The target is the transcriptional regulator MraZ from Eubacteriales.

Target sequence: MFMGLFKHSIDSNGRVIIPSKMRDELGKDFIITRGYDRCIYVYNRETYEKKLEQFDDLPDTVLENRKFEREMFLYMNEANMDKNGRVMLPEMLRDMMDIKGDVYIIGVRKRIEIWDTEVYKNYKATVAPLEELANNIKRA

Starting minibinder: NDDEEEYVSLEDKMYILFQLILEAKQEYGINSPRFEKFVDKVVDAYKNGELDQEKLKEFFAEFEEILKEHQ

Modelled complex:
Amino acid sequence: MFMGLFKHSIDSNGRVIIPSKMRDELGKDFIITRGYDRCIYVYNRETYEKKLEQFDDLPDTVLENRKFEREMFLYMNEANMDKNGRVMLPEMLRDMMDIKGDVYIIGVRKRIEIWDTEVYKNYKATVAPLEELANNIKRA
Amino acid sequence: NDDEEEYVSLEDKMYILFQLILEAKQEYGINSPRFEKFVDKVVDAYKNGELDQEKLKEFFAEFEEILKEHQ
Repeated sequence: MFMGLFKHSIDSNGRVIIPSKMRDELGKDFIITRGYDRCIYVYNRETYEKKLEQFDDLPDTVLENRKFEREMFLYMNEANMDKNGRVMLPEMLRDMMDIKGDVYIIGVRKRIEIWDTEVYKNYKATVAPLEELANNIKRA
Repeated sequence: NDDEEEYVSLEDKMYILFQLILEAKQEYGINSPRFEKFVDKVVDAYKNGELDQEKLKEFFAEFEEILKEHQ
């Protein structure tokens, strides 16, 4: 399980440190891919392989399934931490997600999410004000 | 602590916590009495202006414990 909220900078080579709390669960060998929002998703290999199994039963004769599966794999990257606990964020993903400087690294139970901090601030402005969100979590 | 800065603004921490709570309810179906009581505490603290960095740290820790119970 991944949990926590961290802020780090991306370096000039496109690397970011993985918080030490997350390294054992993530393993040395893991998956970086696009998120459904404007962020990067990071999975340990076991969790990603289970996620792939959900697609094994989808009929590939259905166009929507083929399009979705293609999008999932086009942006999949196998990744490793270096000896200092850093990982390269692929340039294509950084460009797509507007990752330019500081990032939030958020443990979301089964995955890590990596957001540019300014992108995240803009994202929260489009979803709901804090007061409305507080009411929503109570009613849901 | 290390050479790494972990500072996140109070507003961003609140927003992230509230989104994670919503995801736990809607995507994972978490609804235990402990979780509902926890949500009430978080919302009450927010509305009373009682959320600070230390309180949010405590709430994040309690939320992690609740999620482990549903594993």

All structures and effects described here are computed by comparing predicted complexes, and none is measured.

## Glu5 to Phe

Binder Glu5, in the N-terminal loop, has no steady target contact. With Phe there, the predicted interface is better than that of the starting design, and this mutant becomes the parent for further edits. The ring rests on target Leu5, and binder Tyr7 and Asp12 gain contacts with target Lys7 and Tyr120. A hydrophobic side chain probably helps anchor the loop.

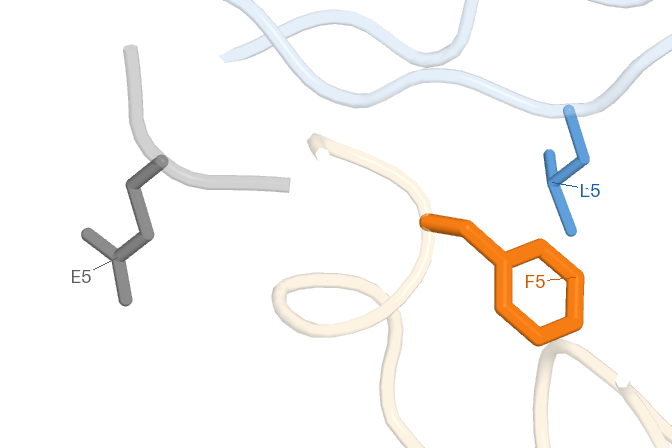
Glu5 to Phe near target Leu5, with the old binder laid onto the new pose, the old side chain gray, the new one orange and target residues blue. Here and below, any dashes link polar atoms that lie close in one sampled model; only those that persist from model to model count as bonds in the text.

## Val8 to Ser

Binder Val8, in the same loop, packs against the target's strand residues Leu5 and Tyr104. Predicted affinity declines sharply from the parent's. No reliable pose emerges, which suggests that a small, polar side chain cannot replace valine on this hydrophobic patch.

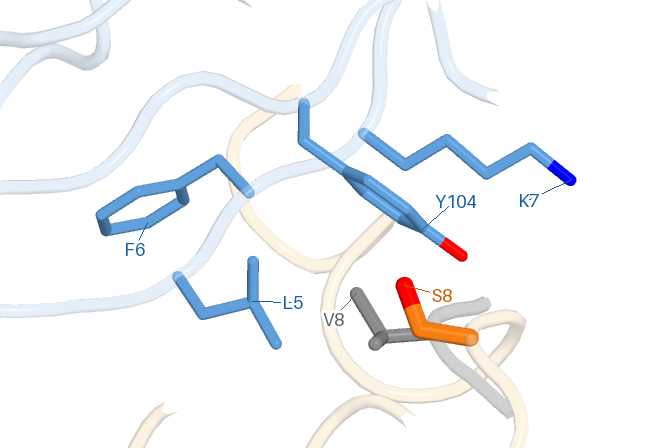
Val8 to Ser, with target Leu5, Phe6, Lys7 and Tyr104.

## Tyr15 to Trp and Lys25 to Trp

Both positions lie in binder helix 1. Tyr15 contacts target Lys124, Leu130 and Leu133 and hydrogen-bonds to the backbone at Ala128 and Leu130. Binder Lys25 bonds to the backbone of target Ile137 and touches Ala140. The modelled outcome is a large loss of binding. The mutant cannot be placed with confidence. Crowding by either indole, or the loss of backbone hydrogen bonds, could be responsible.

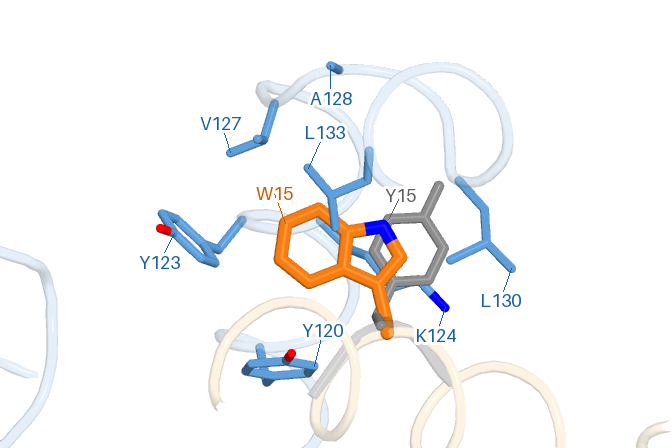
Tyr15 to Trp, with target residues including Lys124, Ala128, Leu130 and Leu133.

## Asp2 to Trp and Phe18 to Gln

Binder Asp2 has no steady contact, while Phe18 in helix 1 sits against target Leu130, Leu133, Ala134 and Ile137. Binding is expected to get much weaker. The pose is again uncertain. A polar amide on this hydrophobic helix face is the more obvious suspect, although the edits are not separated.

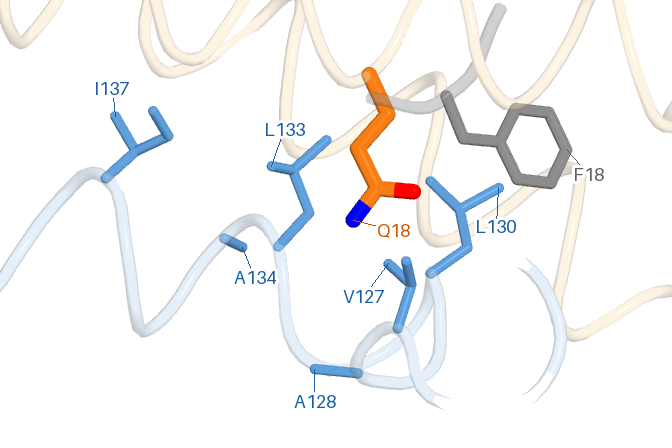
Phe18 to Gln, with target residues including Leu130, Leu133, Ala134 and Ile137.

## Val43 to Ile and Lys47 to Arg

In binder helix 2, Val43 touches target Ile137 and Lys138, and Lys47 hydrogen-bonds to target Asn135. The pair is predicted to stabilize the complex, and this mutant becomes the parent. Ile43 also reaches target Ala134, while Arg47 keeps the hydrogen bond and adds a salt bridge to target Glu131. Binder Val39 loses contact with target Ile137. Fuller packing, the new charge pair or both may explain the gain.

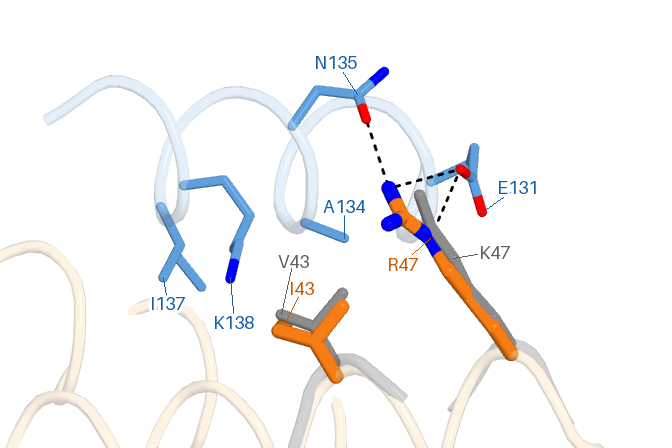
Val43 to Ile and Lys47 to Arg, with target Glu131, Ala134, Asn135, Ile137 and Lys138.

## Tyr15 to Phe and Glu27 to Asp

Binder Tyr15 lies against target Lys124, Leu130 and Leu133 and bonds to the Leu130 backbone. Binder Glu27, also in helix 1, has no steady partner. The predicted interface is about as good as that of the parent, which is retained. Phe15 gives up the hydrogen bond but adds target Tyr120 and Val127, while Asp27 remains unengaged. Binder Glu23 loses its salt bridge to target Arg111. The hydroxyl at position 15 appears dispensable.

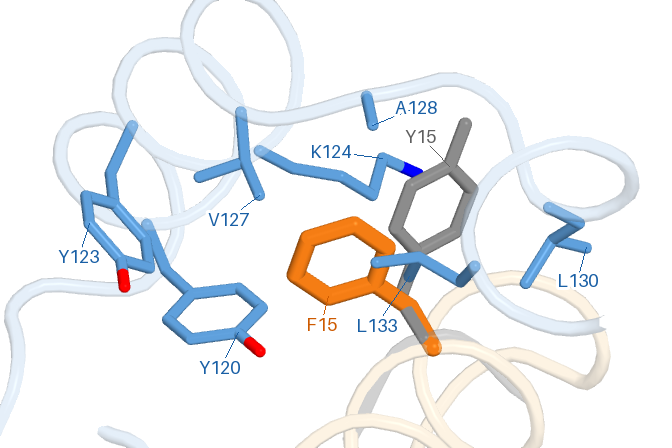
Tyr15 to Phe, with target residues including Tyr120, Lys124, Val127, Leu130 and Leu133.

## Ser9 to Pro, Tyr15 to Phe and Ile16 to Val

Binder Ser9, just before helix 1, grazes target Tyr104. Binder Tyr15 has the contacts just described, and Ile16 packs against target Leu5, Ile106 and Tyr120. Computed affinity improves over the parent's, and all three edits are carried forward.

Pro9 still only grazes target Tyr104. Phe15 contacts target Tyr120, Lys124, Val127 and Leu133, and Val16 keeps target Leu5 and Ile106. The binder's loop also shifts: Phe5 leaves target Leu5 for Phe6 and His8, and Glu4 gains a backbone hydrogen bond with target His8. Proline may stiffen the loop in a useful position, but no edit can be credited alone.

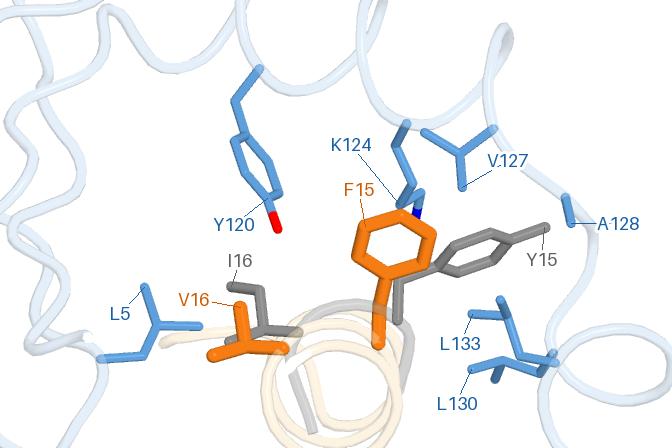
Tyr15 to Phe and Ile16 to Val, with target residues including Leu5, Tyr120, Lys124, Val127 and Leu133.

## Asp40 to Pro and Tyr46 to Ile

In binder helix 2, Asp40 forms a salt bridge with target Lys138. Binder Tyr46 covers target Leu130, Glu131 and Ala134 and hydrogen-bonds to the Glu131 backbone and side chain. The predicted result is a large loss of binding. Neither new residue holds a steady target contact. Isoleucine probably lacks the ring's reach, and proline removes a charge and may distort the helix.

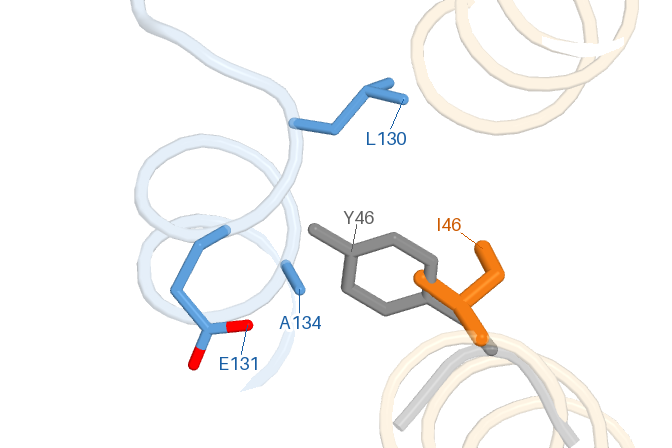
Tyr46 to Ile, with target Leu130, Glu131 and Ala134.

## Asp2 to Gly, Phe5 to Tyr and Phe63 to Lys

In the current parent, binder Asp2 hydrogen-bonds to target Ser20, and Phe5 packs against target Phe6, His8, Ile17 and Pro19. Binder Phe63, in helix 3, touches target Met3. The expected effect is much weaker binding. With no dependable pose, the cause is unresolved. Glycine removes a hydrogen-bonding side chain, while the other edits bring polar groups to largely hydrophobic contacts.

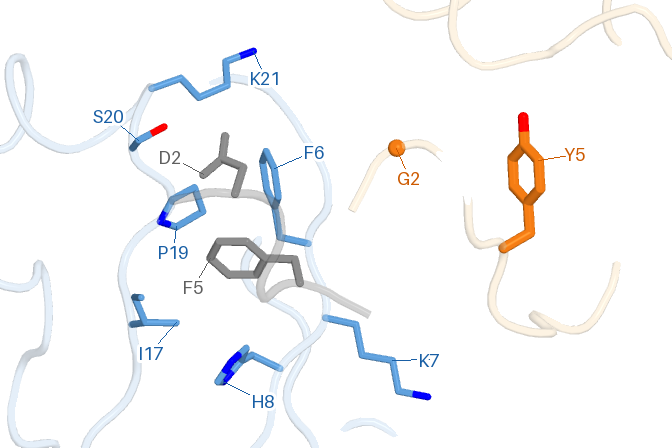
Phe5 to Tyr and Asp2 to Gly, with the mutant laid onto the parent's pose near target residues including Phe6, His8, Ile17, Pro19 and Ser20.

## Asp12 to Phe and Val16 to Ala

Binder Asp12, early in helix 1, hydrogen-bonds to target Tyr104 and pairs with Lys124. Binder Val16 contacts target Leu5 and Ile106. These edits destabilize the modelled complex. Phe12 packs against target Tyr104, Tyr120, Lys121 and Lys124 without the polar bonds, and Ala16 only brushes target Leu5 and Tyr120. The added ring contacts apparently do not offset the lost bonds and thinner packing.

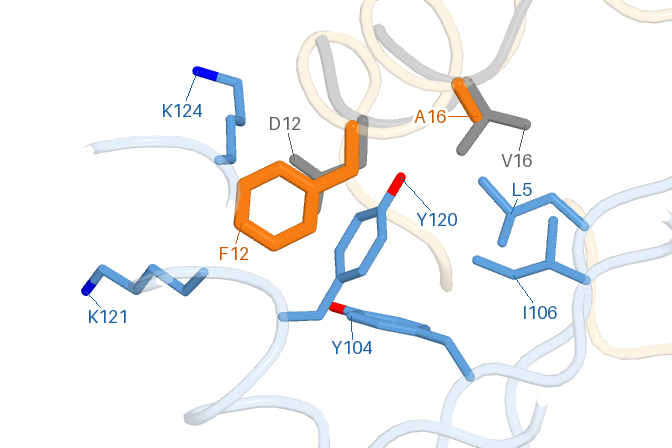
Asp12 to Phe and Val16 to Ala, with target residues including Leu5, Tyr104, Ile106 and Lys124.

## Phe18 to Ser

Binder Phe18 rests on target Leu130, Leu133 and Ile137. With Ser, the predicted interface is far worse than the parent's. Serine hardly reaches those residues, and binder Gln19 loses its hydrogen bond to target Tyr123. This single edit indicates that the site needs hydrophobic bulk, consistent with the earlier mutant containing Gln18.

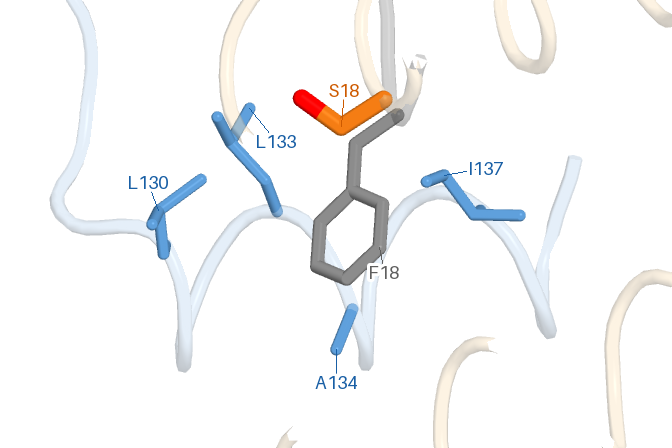
Phe18 to Ser, with target Leu130, Leu133, Ala134 and Ile137.

## Tyr46 to Arg

Binder Tyr46 packs against target Leu130, Glu131 and Ala134 and hydrogen-bonds to Glu131. Modelled affinity falls below the parent's. Arg46 keeps target Leu130 and forms a salt bridge with Glu131, but neighbouring binder Arg47 loses its bonds to target Glu131 and Asn135. The new arginine seems merely to take over an existing charge pair, at the cost of the ring's packing.

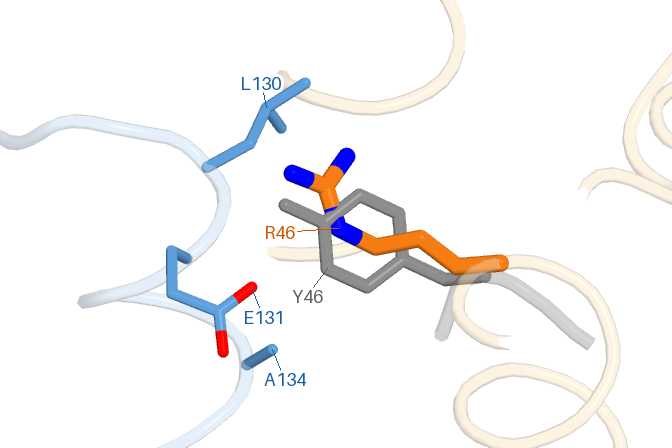
Tyr46 to Arg, with target Leu130, Glu131 and Ala134.

## Asp12 to Glu, Phe15 to Lys and Leu20 to Met

In binder helix 1, Asp12 bonds to target Tyr104 and Lys124, Phe15 contacts target Tyr120, Lys124, Val127 and Leu133, and Leu20 touches target Val108. The computed outcome is a major loss of binding. Glu12 makes only glancing contacts, Lys15 touches just target Lys124 and Leu130, and Met20 adds target Met3. Glutamate may be too long for aspartate's bonds, and Lys15 both removes a ring and puts a positive charge beside target Lys124.

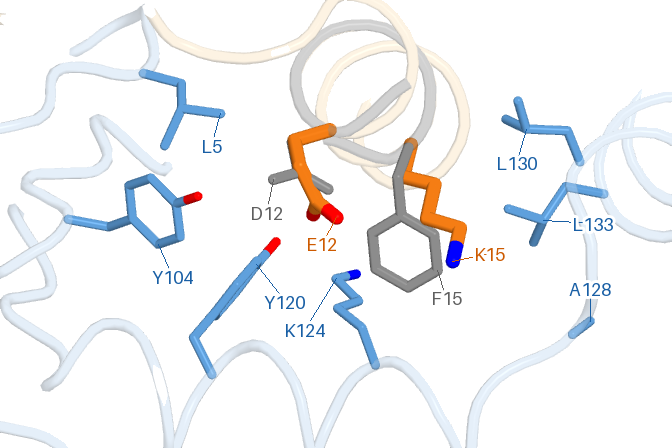
Phe15 to Lys and Asp12 to Glu, with target residues including Tyr104, Tyr120, Lys124, Leu130 and Leu133.

## Phe15 to Thr and Asp40 to Trp

Binder Phe15 sits among target Tyr120, Lys124, Val127 and Leu133, and binder Asp40 pairs with target Lys138. Binding is predicted to become far weaker. Thr15 retains only target Lys124, and Trp40 leans on target Lys138 without a salt bridge. Threonine is probably too small to fill the site, though the lost charge pair may also contribute.

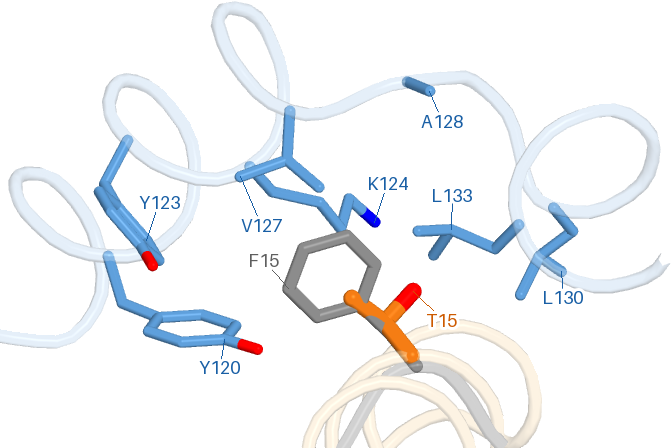
Phe15 to Thr, with target residues including Tyr120, Lys124, Val127 and Leu133.

## Asp2 to Thr, Glu4 to Ala and Glu11 to Lys

In the binder's loop, Asp2 hydrogen-bonds to target Ser20, and Glu4 makes a backbone hydrogen bond with target His8. Binder Glu11, in helix 1, pairs with target Lys124. The edits are expected to destabilize the complex. Thr2 skims target His8, Ala4 touches target Lys7, and Lys11 barely reaches target Lys124 and Leu130. Binder Phe5 slips from target Phe6, His8 and Ile17 back to Leu5. The displaced loop and the reversed charge are both plausible causes.

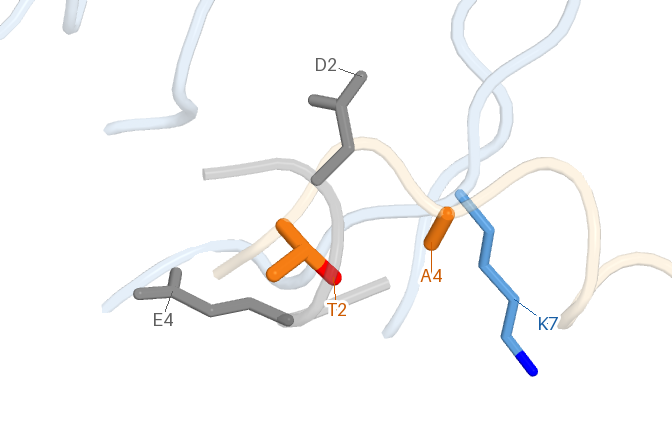
Asp2 to Thr and Glu4 to Ala near target Lys7, with the old binder laid onto the new pose.

## Leu20 to His and Tyr28 to His

In binder helix 1, Leu20 touches target Val108 and Tyr28 touches target Arg109. The modelled interface is roughly equal to that of the parent, which stays in place. Both histidines preserve those contacts, and His28 adds a hydrogen bond to target Arg109. These positions appear to tolerate some polarity, although opposing effects could be cancelling.

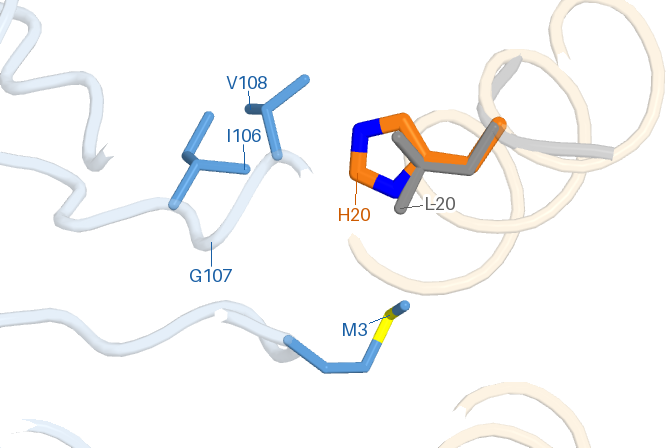
Leu20 to His, with target Met3, Ile106, Gly107 and Val108.

## Phe5 to Ile and Lys13 to Phe

Binder Phe5 contacts target Phe6, His8, Ile17 and Pro19, whereas Lys13 in helix 1 only grazes target Leu5. Predicted affinity declines from the parent's. Ile5 keeps only target Phe6, and Phe13 packs against target Leu5. Binder Glu6 loses its hydrogen bonds to target Lys7 and Ser9, while Asp2 gains a salt bridge to target Arg23. The smaller side chain at position 5 may anchor the loop less well, but its effect is not isolated.

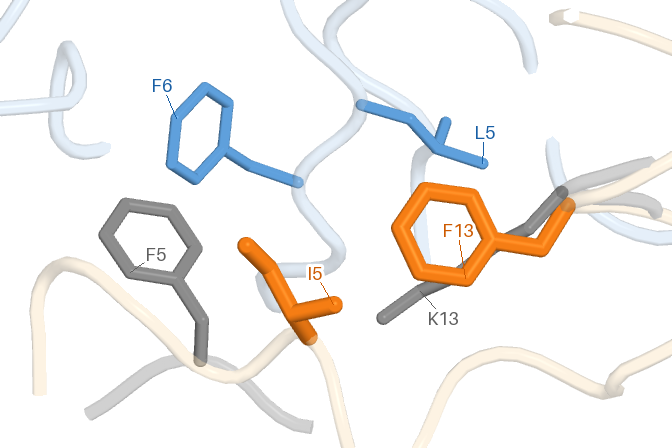
Phe5 to Ile and Lys13 to Phe near target Leu5 and Phe6, with the old binder laid onto the new pose.

## The final design and the target's preferences

The best design carries Glu5 to Phe, Ser9 to Pro, Tyr15 to Phe, Ile16 to Val, Val43 to Ile and Lys47 to Arg. It is predicted to bind far better than the starting design, with a confidently modelled interface.

Final sequence: NDDEFEYVPLEDKMFVLFQLILEAKQEYGINSPRFEKFVDKVIDAYRNGELDQEKLKEFFAEFEEILKEHQ

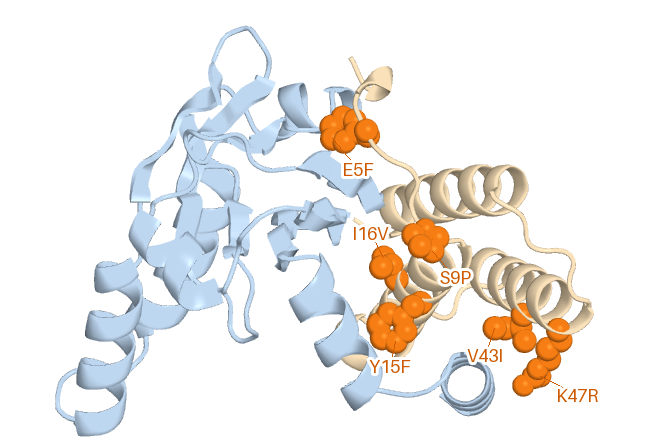
The whole final complex, with the target pale blue, the binder pale orange and side chains that differ from the start as orange spheres.

The predictions favor a binder that covers two largely hydrophobic regions. On the target's C-terminal helices, from Tyr120 to Ile137, they favor Phe at binder position 18, Phe or Tyr at 15 and Tyr at 46, with Ile43 alongside. On the target's strands, around Leu5, Phe6, Tyr104 and Ile106, they favor Phe at binder position 5, Val at 8 and Val or Ile at 16. Single edits support positions 5, 8, 18 and 46, while the other preferences are inferred from combinations.

Around these regions, the favored design matches the target's charges. Binder Glu11 and Asp12 pair with target Lys124, binder Asp40 with target Lys138, and binder Arg47 with target Glu131. Binder positions 20, 27 and 28 seem more permissive.

The predictions argue against small polar residues at binder positions 8 and 18, and against an arginine at 46 that competes with Arg47. Less directly, they discourage Trp, Lys or Thr at 15, Ala at 16, proline within helix 2, and edits that sacrifice the salt bridges or dislodge the N-terminal loop from the target's strand.